User: The target is a YdhG-like domain-containing protein from Bacillota.

Target sequence: MMKTEFKSVDQYIENCPPEQQAVLREVRKIIHDTIPEAQEKISYDMPTFELFGGNVIHFAANKAHLGIYPGAAAIVAFAEKLSVYKTTKGAIQIPYTEPLPKQLIEEITEFCAHEREEKYKNKKR

Starting minibinder: MDKLLKYFRKYPEILAEMAELAEDEGIKFTMDEKGEVYATIDGKPAEPSEVARKLLERVKAVVKENQ

Here is the predicted structure of the unmutated complex.
């Protein structure tokens, strides 16, 4: 039986098939560079970036695509720019055969970080 | 909690939905020793919202299929 829990994003990526590792490291770098103050962790068995004690964005390897999970609000807000990708209520699916849309990922990450910060400020009122 | 999440390693979208639900509503799904899944808030059984109920039913179905 493989490990039942990953302790770090490095460990998660190292346990993925080699052909997926480059894409996972690329999306990790894009998000990190956009919100360098965020903490990186494993939450809900997925690579996760955290700000203000709450989750900002997740990503994960799927069989045929990279999954990015920014939450439903981001999917709605970026619907036009996401029209070329398959999406669900809270997921963006980027086939491994496609290049990562770096600028779009940056914009979505900024949106998610802002929403997390606003949620934190409103909770503290 | 770790036992429930491992059923969904191949379903990261469902994991992400559970994470968002916890952030939005404070609801977490728990599995008892008999394999029954239910919603909790602060560790106590709770009445789920319609969104949470729909996700709970999907979660229960996956657990049952893989028992």

Advisor: All structures and binding outcomes here are predictions from modelled complexes, not measurements.

User: What does Lys3→Glu/Ala16→Arg do to the binder?

Advisor: The modelled interface deteriorates sharply, and no reliable pose emerges. Binder Lys3 has no lasting contact, but Ala16, in helix 2, sits against target Tyr69, where a long, charged arginine may not fit. The starting design remains the template.

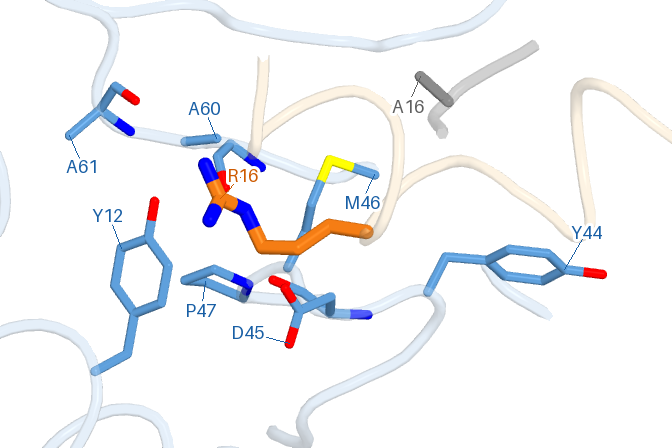
Ala16→Arg overlaid on the template's pose near target Tyr44, Met46 and Ala60, with the old side chain gray, the new orange and target residues blue. Here and below, any dashes link polar atoms that lie close in one sampled model; some don't hold up in repeat predictions, and the text doesn't count them.

User: What about Asp24→Gly/Val51→Leu?

Advisor: The modelled interface is essentially unchanged, and the template stays. Glycine gives up Asp24's salt bridge to target Lys119, suggesting that it is dispensable. In helix 3, leucine only grazes target Lys89, as valine does.

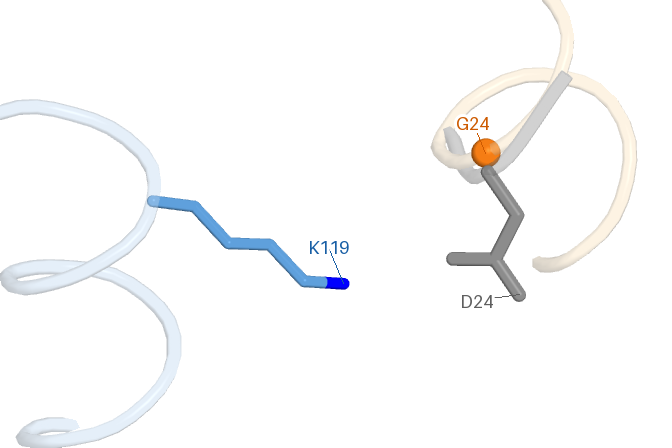
Asp24→Gly beside target Lys119.

User: And Pro12→Asn/Leu15→Tyr?

Advisor: This pair makes the modelled interface deteriorate badly, leaving its pose uncertain. In the template's helix 2, Pro12 nestles against target Ala60, Asn62 and Tyr69, and Leu15 against target Tyr44 and Met46. Polar asparagine or bulky tyrosine could spoil this largely nonpolar fit.

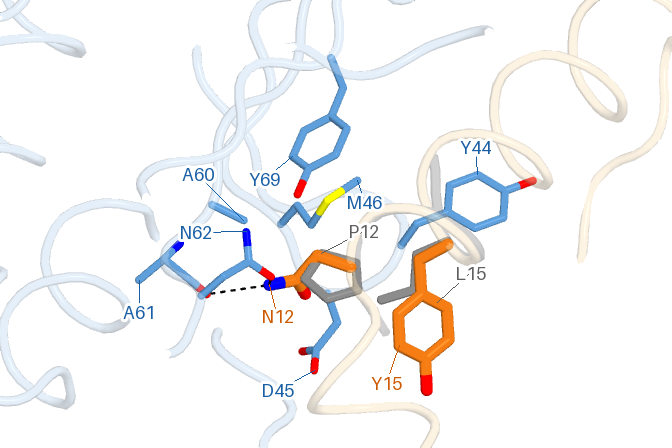
Pro12→Asn/Leu15→Tyr near target Tyr44, Met46, Ala60 and Tyr69.

User: How does Glu13→Ala/Lys54→Glu fare?

Advisor: The modelled interface improves, and this becomes the template. Binder Glu13 hydrogen-bonds to target Thr88 and rests on it and Ala91, whereas alanine just brushes target Tyr69 and Ala91. Binder position 54 makes no steady contact either way. Removing a charge from the interface may help, but the contacts offer no clear explanation.

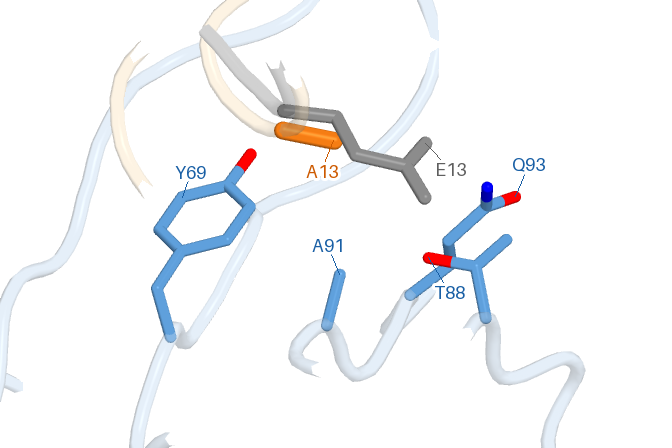
Glu13→Ala near target Tyr69, Thr88 and Ala91.

User: What happens with Pro12→Ser/Glu17→Asp?

Advisor: There is a large deterioration in the modelled interface, with no dependable pose. Binder Glu17 only skims target Lys89, so the likelier cause is losing the proline ring against target Ala60 and Tyr69, though aspartate also suits helices less well.

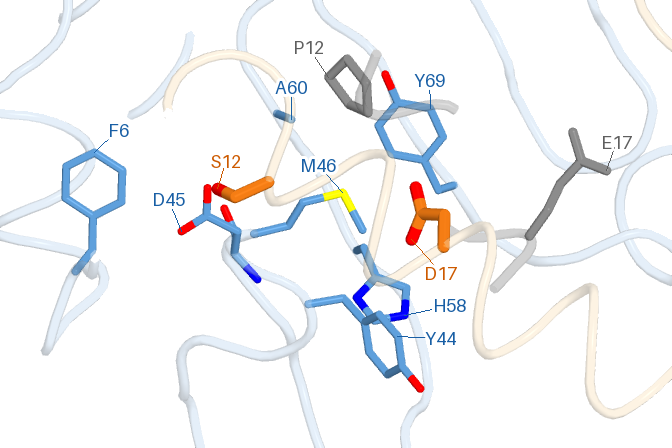
Pro12→Ser/Glu17→Asp overlaid on the template's pose near target Met46, Ala60 and Tyr69.

User: And Met1→Tyr/Pro12→Thr?

Advisor: The modelled interface deteriorates severely, and the binder cannot be placed reliably. Its terminal Met1 lies against target Tyr44 in the template, so both mutations alter contacts. Threonine, like serine and asparagine, may be a poor substitute for proline's compact, rigid ring.

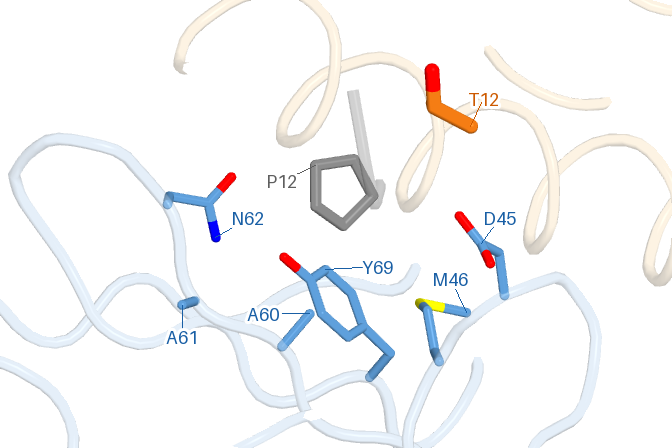
Pro12→Thr overlaid on the template's pose near target Ala60, Asn62 and Tyr69.

User: What comes of Arg9→Met/Glu20→Pro?

Advisor: A steep deterioration of the modelled interface, without a trustworthy pose. Binder Arg9, in the loop before helix 2, forms a salt bridge with target Asp45, hydrogen-bonds to Thr4's backbone and leans on Thr4 and Phe6. Methionine cannot supply those polar bonds. Binder Glu20 rests on target Gly71 and hydrogen-bonds to Ala72's backbone; proline there could also kink the helix.

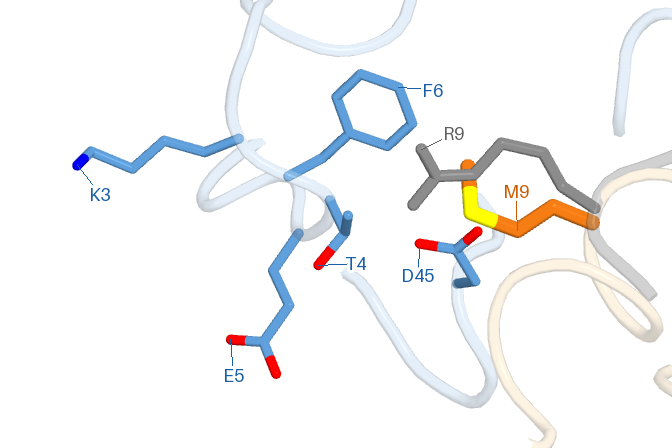
Arg9→Met overlaid on the template's pose near target Thr4, Phe6 and Asp45.

User: How about Arg9→Pro/Val51→Ala?

Advisor: The modelled interface deteriorates, so the template stands. Proline keeps none of Arg9's contacts, while Ala51 grazes target Lys89 just as valine does. The lost arginine is the probable cause.

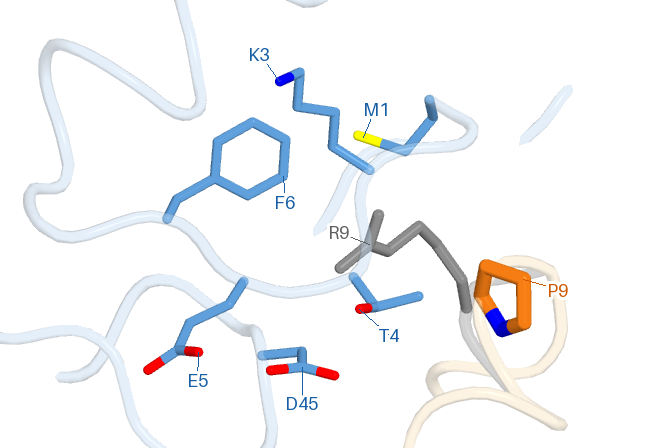
Arg9→Pro near target Thr4, Phe6 and Asp45.

User: What does Leu5→Phe/Glu23→Leu give?

Advisor: The modelled interface deteriorates greatly, and no pose is convincing. Leu5, in binder helix 1, lies against target Tyr44, where phenylalanine may be too large. At binder position 23, leucine cannot reproduce glutamate's salt bridge to target Arg116. Either could matter.

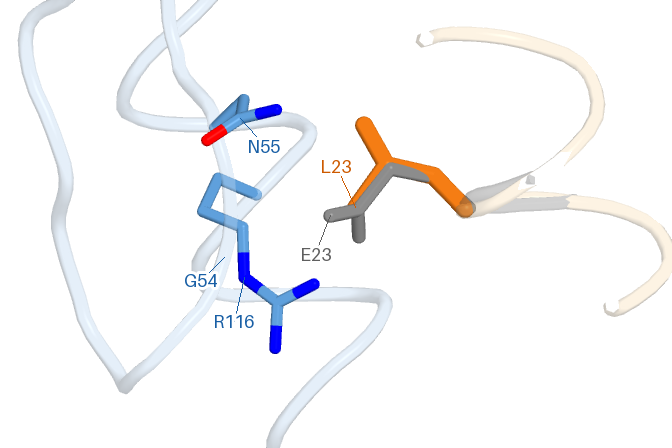
Glu23→Leu overlaid on the template's pose near target Gly54, Asn55 and Arg116.

User: And Tyr7→Gln/Glu23→Gln?

Advisor: With these the modelled interface improves, and both enter the template. Binder Gln23 trades the Arg116 salt bridge for packing against target Gly54 and Asn55 and a hydrogen bond to Asn55's backbone. A neutral amide, able to donate as well as accept, plausibly suits this strand. Binder position 7 has no steady contact before or after, though an indirect effect is possible. Elsewhere, binder Arg9 leaves target Phe6.

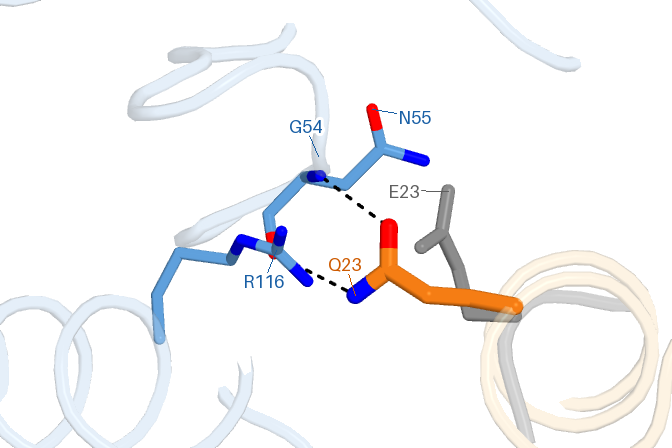
Glu23→Gln near target Gly54, Asn55 and Arg116.

User: What about Met1→Asn/Ala19→Met?

Advisor: The modelled interface deteriorates heavily, and the pose is unresolved. In this template, binder Met1 only brushes target Thr4 and Glu5, while Ala19 presses against target Tyr44. Methionine at 19 may hold helix 2 away from that ring.

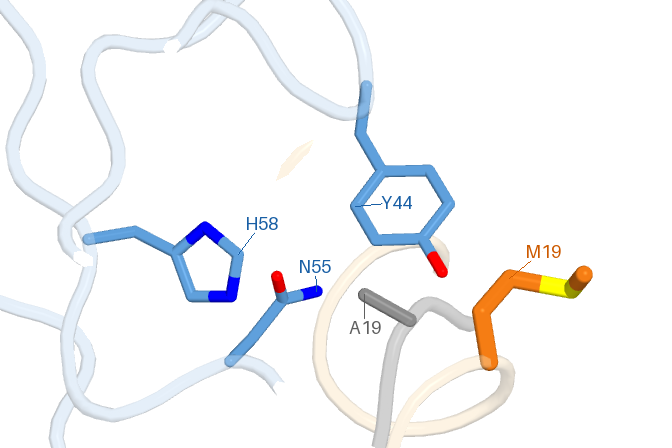
Ala19→Met near target Tyr44, Asn55 and His58.

User: How does Met18→Ala/Gln23→Glu turn out?

Advisor: It brings a major deterioration of the modelled interface, with no reliable placement. Alanine removes most of the side chain that binder Met18 lays against target Tyr44, and glutamate replaces the amide contacting target Gly54 and Asn55. Earlier templates hold their pose with Glu23, so losing Met18 seems the greater problem.

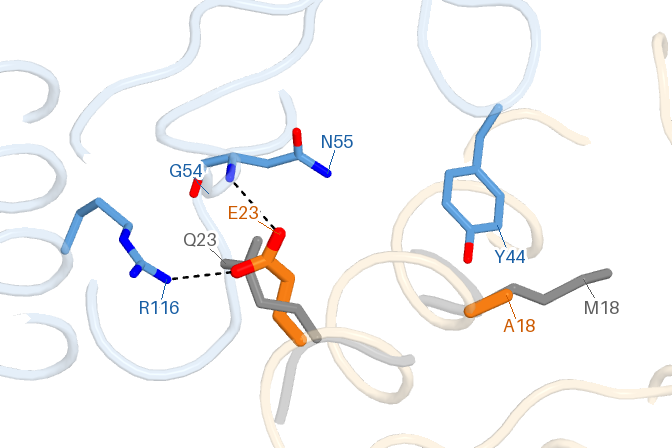
Met18→Ala/Gln23→Glu near target Tyr44, Gly54, Asn55 and Arg116.

User: And Ala22→Asp/Asp24→Asn?

Advisor: The modelled interface improves, making this the new template. Binder Ala22 scarcely reaches target Tyr44, but aspartate packs against it and forms a hydrogen bond, presumably with the hydroxyl. Binder Asn24 gives up the salt bridge and merely grazes target Lys119, while Arg9 regains target Phe6. The Tyr44 bond is a plausible source of the gain, though it is not isolated.

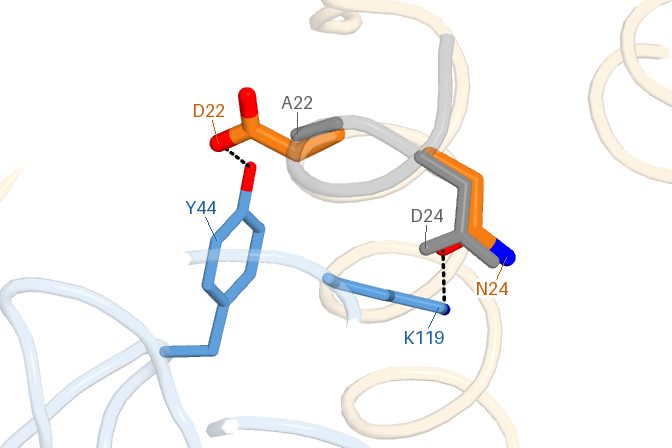
Ala22→Asp/Asp24→Asn beside target Tyr44 and Lys119.

User: What happens with Pro12→Val/Val51→Trp?

Advisor: The modelled interface deteriorates substantially, and the binder shifts. Val12 keeps target Asn62 and Tyr69 but exchanges Ala60 for Met46, and Trp51 settles against target Lys89. Binder Leu15 loses target Met46, and Arg9 loses Phe6. Tryptophan's bulk may contribute, but even nonpolar valine does not seem to replace proline, suggesting that its shape matters.

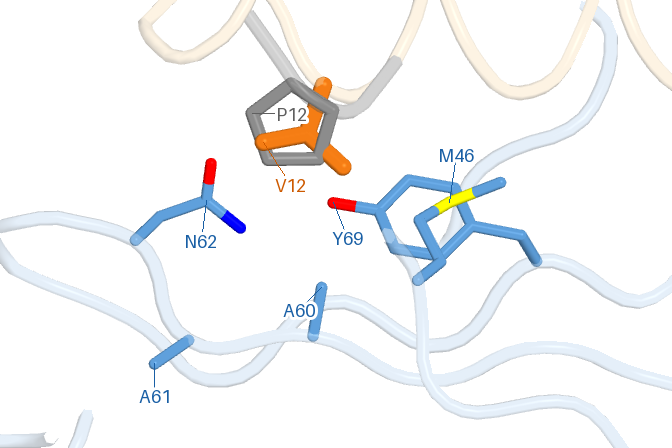
Pro12→Val near target Met46, Ala60, Asn62 and Tyr69.

User: How about Glu17→Phe/Asn24→His?

Advisor: Here the modelled interface deteriorates, and the template is kept. Both replace glancing contacts: Phe17 packs against target Lys89, and His24 hydrogen-bonds to target Lys119. Binder Arg9 also gains target Met2, and Ala16 gains target Met46. These added contacts do not explain the decline.

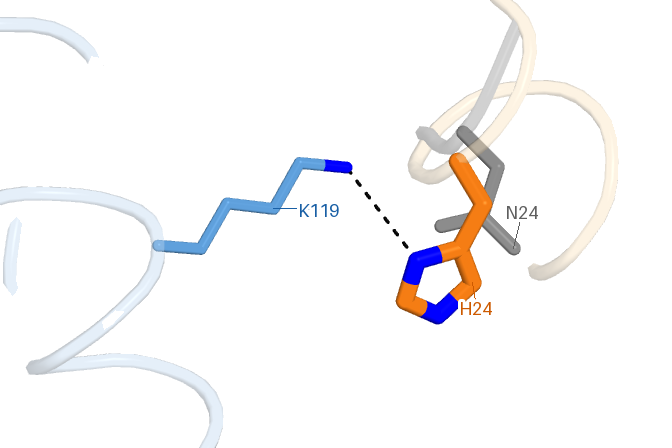
Asn24→His beside target Lys119.

User: And Met1→Tyr/Leu15→Ile?

Advisor: The modelled interface deteriorates drastically, and no credible pose remains. In this template, binder Met1 rests on target Glu5 and Asp45, with its backbone hydrogen-bonded to Glu5, and Leu15 lies against target Met46. Tyrosine may crowd the terminus, or isoleucine's branching near the backbone may disturb the fit of helix 2.

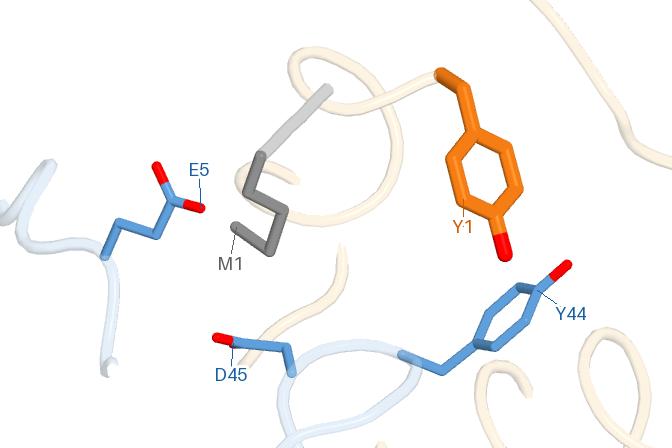
Met1→Tyr overlaid on the template's pose near target Glu5, Tyr44 and Asp45.

User: What does Glu20→Phe/Asp22→Trp do?

Advisor: The result is a pronounced deterioration of the modelled interface. Phe20 packs against target His58, Pro70 and Gly71 but lacks glutamate's hydrogen bond to Ala72's backbone. Trp22 hardly reaches target Tyr44 and loses aspartate's bond to it. Binder Arg9 and Leu15 also lose target Phe6 and Met46, respectively. Aromatic bulk apparently cannot make up for these well-placed polar groups.

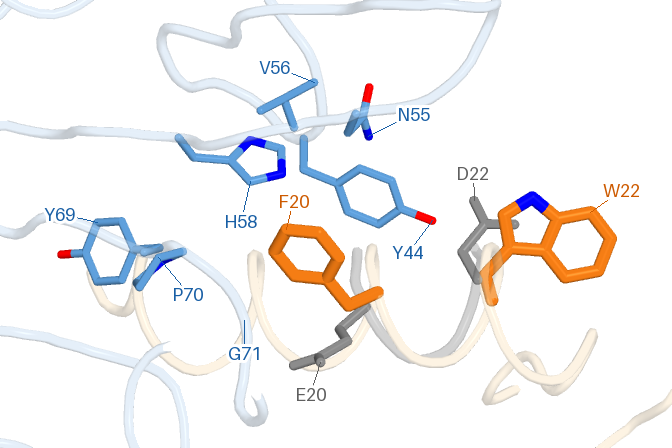
Glu20→Phe/Asp22→Trp near target Tyr44, His58, Pro70 and Gly71.

User: Which design is best overall?

Advisor: The template carrying Tyr7→Gln/Glu13→Ala/Ala22→Asp/Glu23→Gln/Asp24→Asn/Lys54→Glu. Its modelled interface is greatly improved over the start and is confidently predicted.

Final sequence: MDKLLKQFRKYPAILAEMAELDQNEGIKFTMDEKGEVYATIDGKPAEPSEVARELLERVKAVVKENQ

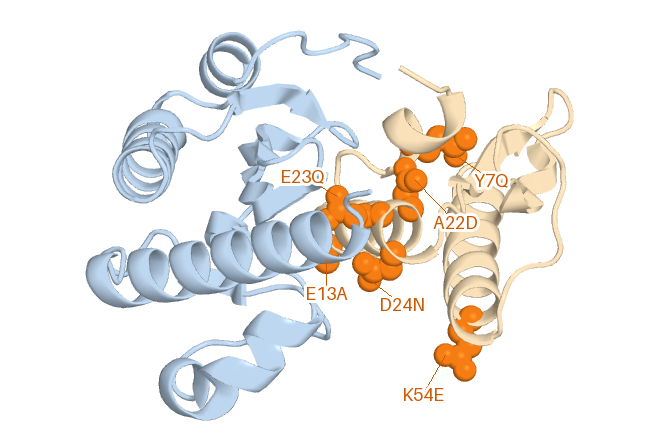
The final complex, with the target pale blue, the binder pale orange and side chains that differ from the start as orange spheres.

User: What does this target want from a binder?

Advisor: Mutations come in pairs, so individual preferences are inferences. The predictions favor a close nonpolar fit, mostly along binder helix 2: Pro12 against target Ala60, Asn62 and Tyr69, small Ala16 against Tyr69, Leu15 against Met46, and Leu5, Met18 and small Ala19 around Tyr44.

Around this, they favor specific polar partners: binder Arg9 for target Asp45 and Thr4's backbone, Glu20 for Ala72's backbone, Asp22 for Tyr44, and neutral Gln23 for Asn55's backbone. Binder Met1 adds a backbone bond to target Glu5. Alanine suffices at binder position 13, and salt bridges to target Arg116 and Lys119 appear unnecessary.

They argue against replacing binder Pro12 or Arg9, enlarging Ala16 or Ala19, trimming Met18, or adding aromatic bulk along the interface simply to make more contact.